Substitutions in a nanobody against a Deinococcus DUF4279 protein

The target is a DUF4279 domain-containing protein from Deinococcus: MALSIVSEDLTAQAITQVTGLELTDSWSRGDLRTHPRMRHLGPHAFTRWTLCPEGDLPGEFEDKLTRLLQLTEPAAARIRALADTCDVSILVGYQGYTGQMWGLPIESRDVARIAALGAALDVDLYASGPALP

The starting nanobody, numbered sequentially along its chain, is: QVQLQESGGGLVQAGGSLRLSCAASGRDATYYLKGWFRQAPGKEREFVAAVITGPRLKYNADSVKGRFTISRDNAKNTVSLQMNSLKPEDTAVYYCAADRDYWYDHADEIYWGQGTQVTVSS

Computed backbone of the complex, before any changes:
């Protein structure tokens, strides 16, 4: 789960300065690609700023969402201001158990916190995880 | 390993439209369809359009903005490129790309399809 900020105009450094948050990963529009397999694709066409505090660690959706919202809350007004010109999103890659439908409950207080960021919630659902224990 | 197969290429008149599709197959469920690239004869492969994590966040290269629309269907495990108002400069082999990194630029492996030829005549 990550907070993602995409801009055609701002650098990743500018987004860090506005938010005061320690990012996980970024590139700026015009940056050269550093990965050997990607070098021939030219410079980055847009800026992306990503905060993914837990990475690929397993955990409950609700707990990860609450923790991400707590981490970003001190910067919420500044992130909301960025949402006027940037794409601000909470991105979720959800790996569900094979053969099971799963709910994604969001408490009303966390809905309000998402809205305070000016963030969209974007969930990729995959039903290709392990079989139910 | 994941196998990518592009389809929908062909010959079209300038101003026309084509829809490319990329189907992913194989038993590996941890790959992510990322987008489309193209390579014209004698040129380097270049970025065309991407779905940047999640089904709704999309980005196009400046040369195709307003003309091309990328879409992804996780249920069908496909990524598609709707190409409108085609120009002779769009003539190229079009490749779809996938990797195992949700964050696109940190992958150790890029999976490429075989490509589909798009030819736009004047």
């Amino acid at each position: 789960m990550a907070l993602s900020i995409v801009s055609e105009d701002l650098t990743a450094q500018a987004i860090t300065q506005v938010t005061g948050l320690e990012l996980t990963d970024s590139w700026s529009r015009g940056d050269l690609r550093t990965h050997p397999r990607m070098r021939h694709l030219g410079p980055h066409a847009f800026t992306r700023w990503t905060l993914c505090p837990e990475g690929d660690l397993p955990g409950e959706f609700e707990d990860k969402l609450t923790r991400l919202l707590q981490l970003t809350e001190p910067a919420a007004a500044r992130i909301r201001a960025l949402a006027d010109t940037c794409d601000v999103s909470i991105l979720v890659g959800y790996q569900g158990y094979t053969g099971q439908m799963w709910g994604l409950p969001i408490e009303s207080r966390d809905v309000a916190r998402i809205a305070a960021l000016g963030a969209a919630l974007d969930v990729d659902l995959y039903a290709s995880g392990p079989a139910l224990p | 390993q994941v196998q990518l197969q592009e389809s929908g290429g062909g010959l079209v008149q300038a101003g026309g439209s084509l829809r490319l599709s990329c189907a992913a197959s194989g038993r590996d469920a941890t790959y992510y369809l990322k987008g489309w690239f193209r390579q014209a004869p004698g040129k380097e492969r270049e970025f065309v359009a991407a779905v940047i994590t999640g089904p709704r966040l999309k980005y196009n290269a400046d040369s195709v903005k307003g003309r091309f629309t990328i879409s992804r269907d996780n249920a069908k495990n496909t990524v598609s490129l709707q190409m409108n108002s085609l120009k002779p400069e769009d003539t190229a082999v079009y490749y779809c790309a996938a990797d195992r990194d949700y964050w696109y630029d940190h992958a150790d492996e890029i999976y490429w399809g075989q490509g589909t030829q798009v030819t736009v005549s004047s």

All structures and binding outcomes here are computer predictions, not measurements.

Round 1 tries p.Asp108Thr in the nanobody's CDR3, and the takeaway is that predicted binding holds steady. Asp108 makes a backbone hydrogen bond to target Arg37, whereas threonine rests against target His35. The exchange looks even, and the starting design remains the reference, meaning the best design so far and the one each round builds on.

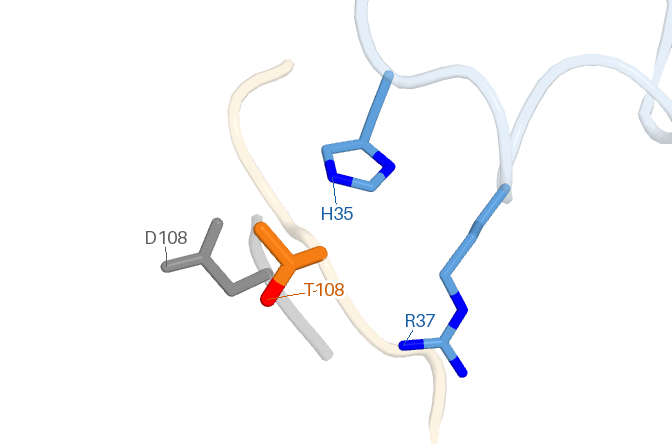
Close-up of p.Asp108Thr with target His35 and Arg37, showing the old side chain in gray, the new one in orange and target residues in blue. Here and below, any dashes link polar atoms that lie close in one sampled model; the text goes by what most predictions agree on, which may be fewer bonds.

In round 2, the predicted effect of p.Tyr32Asn on binding, judged against the reference, is neutral. This CDR1 tyrosine lies against target Tyr126, while the smaller asparagine finds no lasting partner. Binder Tyr59 picks up contacts with target Val6 and Asp87, which may offset this and other losses. The substitution is not kept.

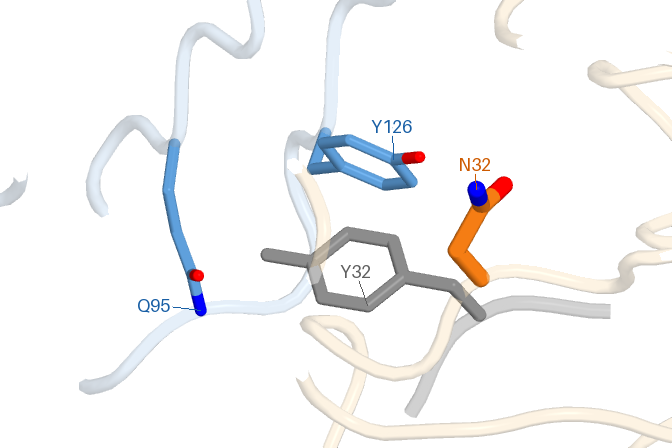
The p.Tyr32Asn site with target Gln95 and Tyr126.

Round 3, p.Arg56Ile+p.Leu57Glu+p.Tyr104Thr, seems to diminish predicted affinity. In the reference, CDR2 Arg56 forms a salt bridge with target Asp87, Leu57 leans on the same aspartate, and CDR3 Tyr104 has no stable contact. The variant cannot be placed reliably, so its contacts are unknown. Removing a positive charge and adding a negative one beside an acidic residue is a plausible cause, and the reference is unchanged.

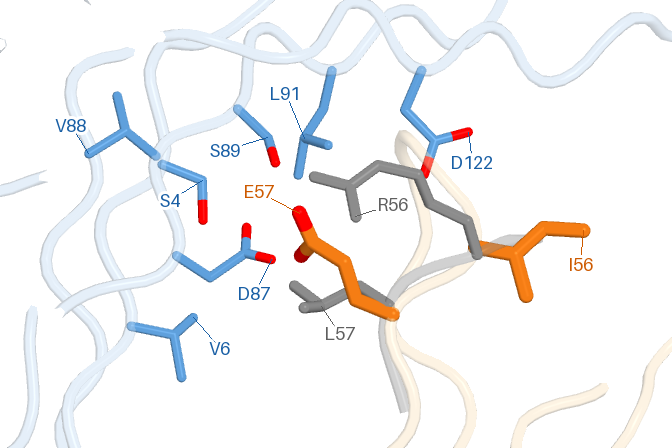
The p.Arg56Ile+p.Leu57Glu substitutions overlaid on the reference pose, with target residues including Asp87, Ser89 and Asp122.

In round 4's simulated complex, the p.Tyr102Phe+p.Asp105Ser variant is predicted to bind about as favorably as the reference. In CDR3, Phe102 gives up the tyrosine's hydrogen bond to target Asp124 but still sits against that residue and Gly93. Ser105 touches target Asp25, replacing a contact with Trp27 and a salt bridge to Arg33. Neither polar interaction appears essential in this pose, and the reference stands.

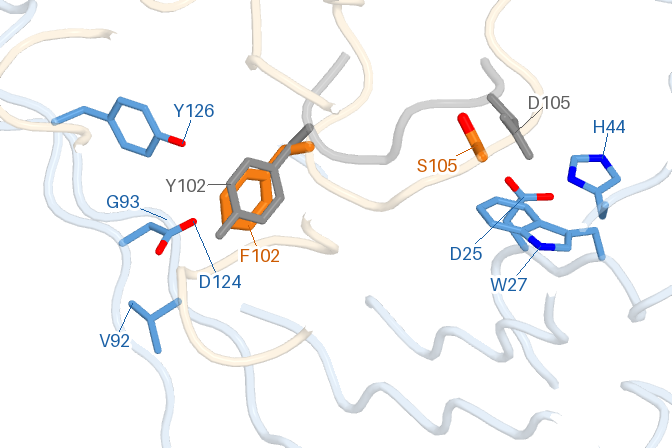
The p.Tyr102Phe+p.Asp105Ser sites with target residues including Asp25, Trp27, Gly93 and Asp124.

Here's the takeaway for round 5, p.Ala29Thr+p.Leu57Phe+p.Asp108Leu: modelled binding stays about level. Thr29 in CDR1 preserves the contact with target Ser128, position 57 moves from target Asp87 to Val6, and Leu108 trades the backbone bond to target Arg37 for contact with His35. The extra hydrophobic bulk brings no evident net benefit and is not carried forward.

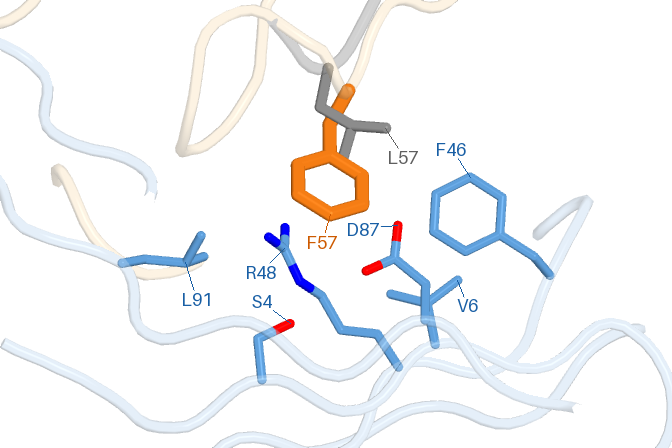
The p.Leu57Phe site, with the old binder overlaid on the new pose, among target residues including Val6, Phe46 and Asp87.

In round 6, the computed effect of p.Tyr31Arg+p.Tyr59Ile on binding is an improvement over the reference. Tyr31 in CDR1 has no lasting contact, but arginine forms salt bridges with target Asp122 and Asp124, a natural match for that acidic strand. In CDR2, Ile59 retains the tyrosine's contacts with target Glu8 and Phe46 and lets go of Ala45. The nanobody also repositions, bringing its Tyr102 against target Phe46 and Arg48 while CDR1 leaves target Tyr126 and Ser128. Charge pairing is an attractive explanation, though neither substitution is tested alone. Both enter the new reference.

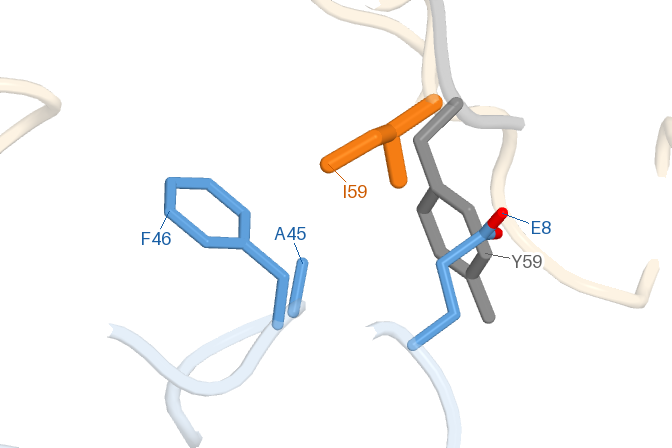
The p.Tyr59Ile site with target Glu8, Ala45 and Phe46, the old binder overlaid on the new pose.

Round 7, p.His106Gln, seems to leave predicted affinity intact. This CDR3 histidine now only grazes target Asp25 and His35, and glutamine makes no persistent contact. Some interactions elsewhere drop out without evident cost, including the bridge from binder Arg31 to target Asp122. Position 106 looks peripheral, and the reference is unchanged.

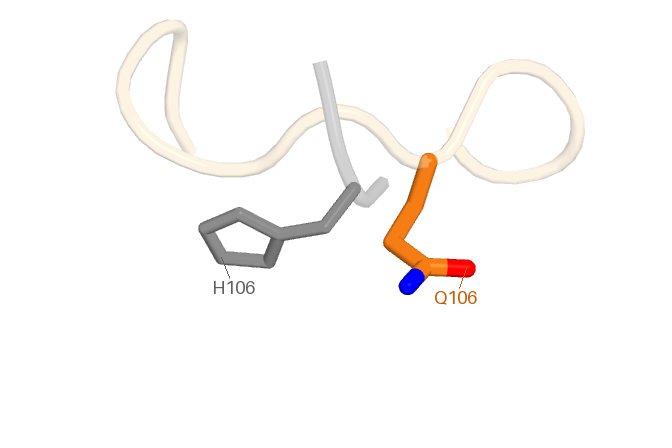
The p.His106Gln site, with the old binder overlaid on the new pose and no target residue near enough to draw.

In round 8's simulations, the p.Glu109Gly variant is predicted to bind more favorably than the reference. Neither residue at this CDR3 position holds a target contact, so direct interactions do not explain the gain. Elsewhere, binder framework Asn60 gains backbone hydrogen bonds to target Glu8 and Arg29, and binder Asp105 moves from target Arg33 and Thr34 to His35. Glycine may let the loop settle differently, or losing the charge may help. This variant becomes the reference.

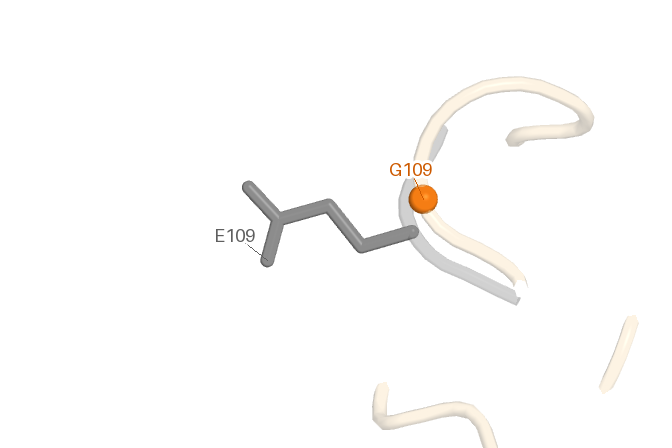
The p.Glu109Gly site, with the old binder overlaid on the new pose and no target residue in drawing range.

For round 9, p.Leu57Thr+p.His106Gln, the takeaway is that predicted binding deteriorates. Leu57 makes a hydrophobic contact with target Val6, whereas threonine hydrogen bonds to target Asp87, and binder Asn60 loses its backbone bonds. Position 106 skims target Met38 either way. Since p.His106Gln alone is neutral on the earlier reference, suspicion falls on losing the leucine. The pair is dropped.

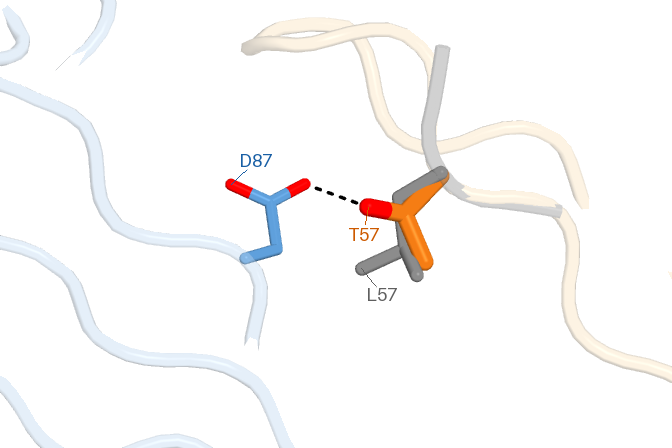
The p.Leu57Thr site with target Asp87, the old binder overlaid on the new pose.

In round 10, the effect of p.Tyr102Asp+p.Tyr104Asn is a reduction in modelled binding relative to the reference. Tyr102 spans target Val6, Trp27, Phe46 and Arg48, while aspartate keeps only Arg48, with a salt bridge. Tyr104 hydrogen bonds to target Asp25 and lies against Trp27, His35 and His44, of which asparagine keeps only Trp27. A new charge pair apparently cannot replace so much aromatic packing, and neither substitution is kept.

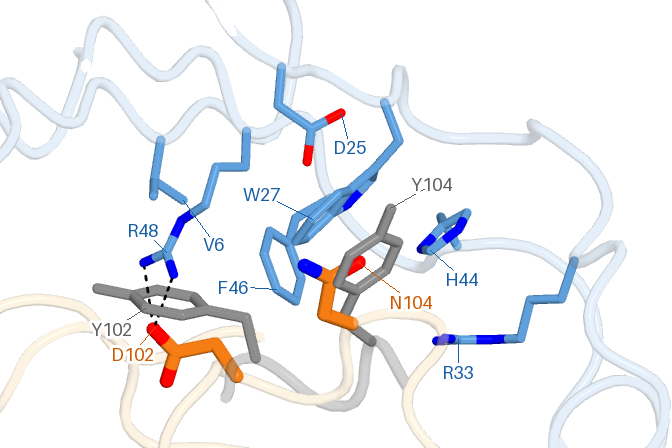
The p.Tyr102Asp+p.Tyr104Asn sites with target residues including Val6, Trp27, Phe46 and Arg48.

Round 11, p.Tyr104Leu+p.Asp105Gln+p.Ala107Tyr, appears to lower computed affinity. Leu104 loses the tyrosine's contacts and merely brushes target Arg33 and Met38. Position 105 moves from target His35 to Trp27, and Tyr107 adds target His35 and Met38 to alanine's contact with Arg37. The pose changes, separating binder Ile52 from target Asp87 and breaking binder Asn60's backbone bonds. This CDR3 remodelling may cost more elsewhere than it gains locally, and the reference stays.

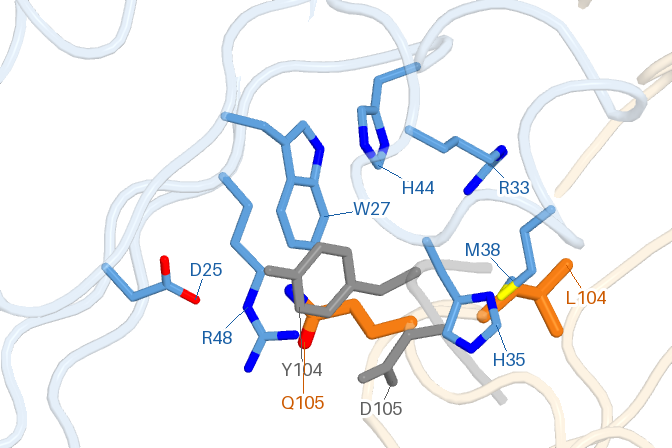
The p.Tyr104Leu+p.Asp105Gln sites with target residues including Asp25, Trp27, Arg33 and His35.

Simulated with the target in round 12, the p.Pro55Asp+p.Tyr104Asn+p.His106Gln variant is expected to bind more favorably than the reference. In CDR2, Asp55 gives up proline's contact with target Asp87, while neighboring Arg56 gains a hydrogen bond to the backbone of target Gly118. Asn104 covers less surface than tyrosine but stays on target Trp27 and adds a backbone hydrogen bond to target Arg33, which now also forms a salt bridge with binder Asp105. Position 106 still only skims target Met38. These polar links may explain the gain, though no single substitution can be credited. All three join the reference. Asn104 also appears in round 10, which suggests that Asp102 is the problem there.

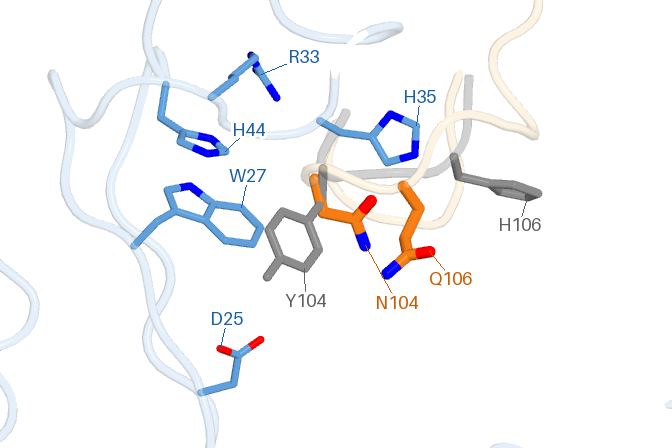
The p.Tyr104Asn+p.His106Gln sites with target Asp25, Trp27, Arg33, His35 and His44.

Here's the takeaway for round 13, p.Asp101Leu: binding is predicted to deteriorate. Asp101 in CDR3 has only glancing contact with target Trp27 and Arg48, and leucine has no stable partner. Its neighbors suffer, with Tyr102 leaving target Trp27 and Trp103 losing its backbone bond to target Arg33. The aspartate may help shape the loop, and it stays.

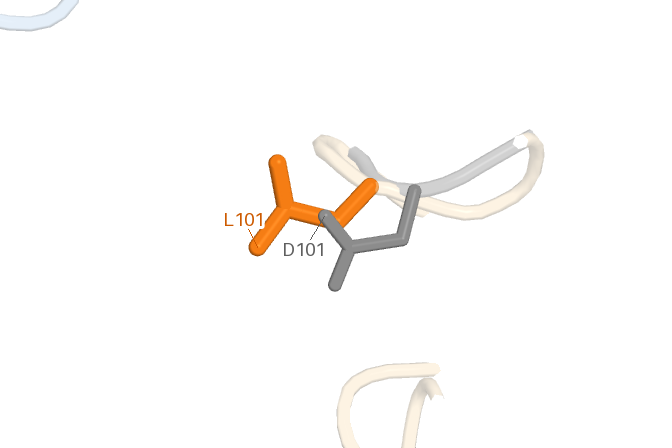
The p.Asp101Leu site, with no target residue close enough to show.

In round 14, the predicted effect of p.Ile52Asn+p.Tyr102Gln+p.Trp103Gln on binding is a large reduction from the reference. Ile52 in CDR2 nestles against target Val6, Phe46 and Asp87, whereas asparagine only hydrogen bonds to Asp87. Tyr102 and Trp103 both cover target Phe46, but the glutamines just graze target Arg48 and Asp25, respectively, and the nanobody shifts. Polar amides are probably poor cover for this hydrophobic patch, although their individual costs cannot be separated. The variant is discarded.

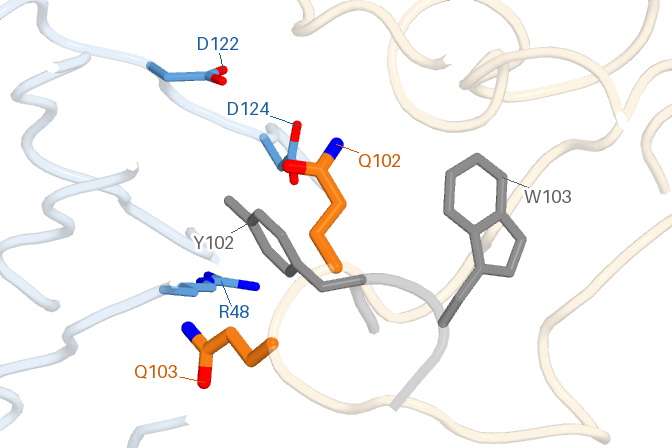
The p.Tyr102Gln+p.Trp103Gln sites with target Arg48, Asp122 and Asp124, the old binder overlaid on the new pose.

Round 15, p.Asp101Trp+p.Gln106Leu, seems to diminish modelled affinity. Despite its size, Trp101 only swaps faint contacts with target Trp27 and Arg48 for faint ones with Asp124 and Tyr126, and Leu106 remains at the edge of target Met38. Binder Arg100 loses its salt bridge to target Asp122 and, as in round 13, binder Asn60 loses its bond to target Glu8. This fits a supporting role for Asp101, though Leu106 may contribute. The reference stands.

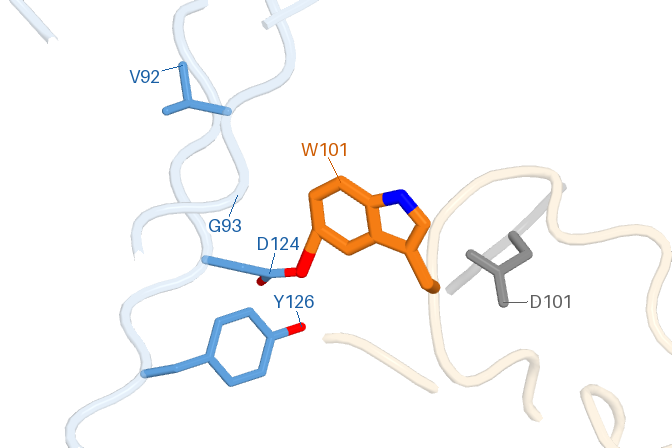
The p.Asp101Trp site with target Val92, Gly93, Asp124 and Tyr126.

In round 16's simulated complex, the p.Arg31Ile+p.Ile59Tyr+p.Trp103Tyr variant is predicted to bind less favorably than the reference. Uncharged Ile31 forfeits the bridges to target Asp122 and Asp124. Tyr59 keeps target Glu8 and Phe46 and adds Val6 and Asp87. In an altered pose, Tyr103 leaves target Arg33 and Phe46 for a surface that includes Met1, Ala2, Cys52 and Leu91. The new contacts apparently do not make up for the lost ones, and the variant is set aside.

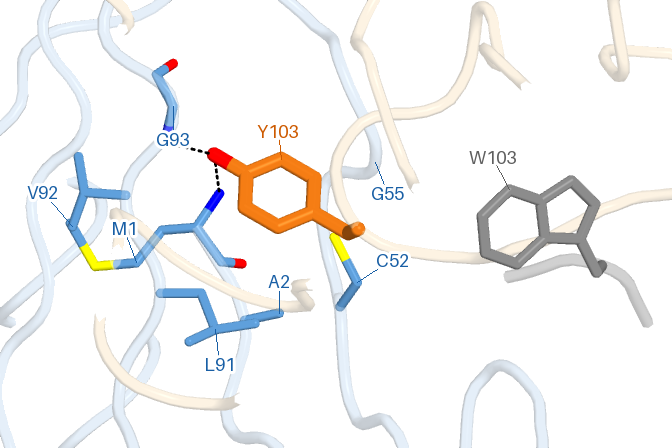
The p.Trp103Tyr site, with the old binder overlaid on the new pose, among target residues including Met1, Ala2, Cys52 and Leu91.

For round 17, p.Arg31Ile+p.Arg56Ser+p.Ile59Pro, the takeaway is that predicted binding deteriorates sharply. The substitutions remove the arginines that pair with target Asp122, Asp124 and Asp87, along with the isoleucine lying against target Glu8 and Phe46. Proline may also distort the binder's backbone. No dependable pose emerges, so these explanations rest on the old contacts alone, and the reference is retained.

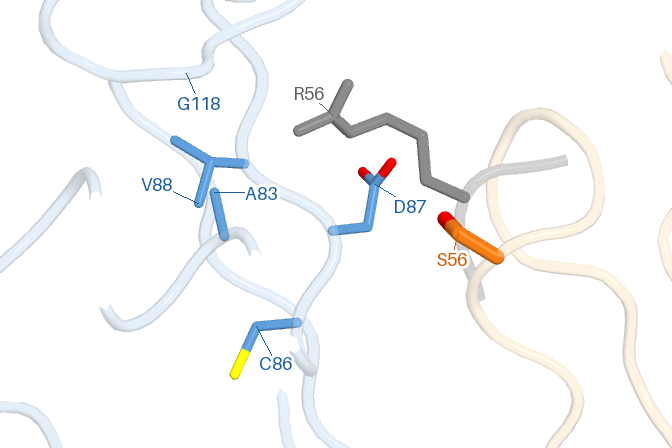
The p.Arg56Ser substitution overlaid on the reference pose, with target residues including Cys86, Asp87 and Gly118.

The best design overall is the round 12 variant, carrying p.Tyr31Arg+p.Pro55Asp+p.Tyr59Ile+p.Tyr104Asn+p.His106Gln+p.Glu109Gly. It is predicted to bind far better than the starting nanobody, with moderate confidence in the modelled interface.

Its sequence is: QVQLQESGGGLVQAGGSLRLSCAASGRDATRYLKGWFRQAPGKEREFVAAVITGDRLKINADSVKGRFTISRDNAKNTVSLQMNSLKPEDTAVYYCAADRDYWNDQADGIYWGQGTQVTVSS

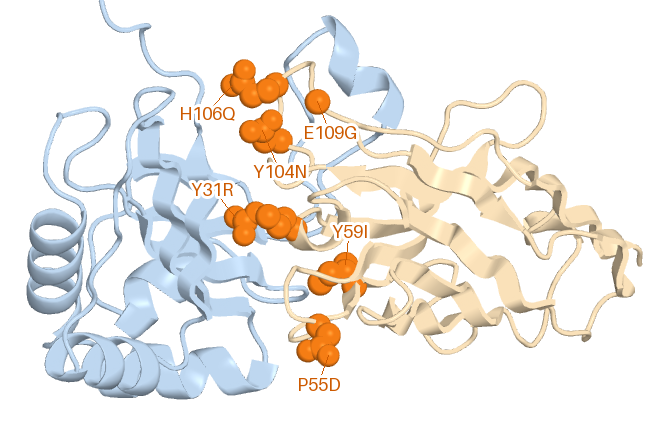
The whole final complex, with the target in pale blue, the binder in pale orange and side chains that differ from the start as orange spheres.

Against this target, the predictions favor a hydrophobic center flanked by matched charges. Aliphatic side chains at binder positions 52, 57 and 59 and aromatics at 102 and 103 together cover target Val6, Trp27 and Phe46. Binder Arg31 and Arg100 pair with target Asp122 and Asp124, and binder Arg56 pairs with target Asp87. Target Arg33 takes an acidic partner in binder Asp105, plus backbone hydrogen bonds with binder Trp103 and Asn104. The binder's framework contributes too, reaching target Glu8 and Arg29 through Asn60, Asp62 and Lys65, and target Leu41 through Phe37, Arg45 and Trp112.

The predictions also favor glycine at binder position 109 and aspartate at 101, despite little direct contact, while positions 32, 106 and 108 tolerate the single substitutions tried. They disfavor combinations that remove Arg31 or Arg56, or that put small or polar nonaromatic residues in the hydrophobic center, even when the replacement gains a hydrogen bond or salt bridge of its own.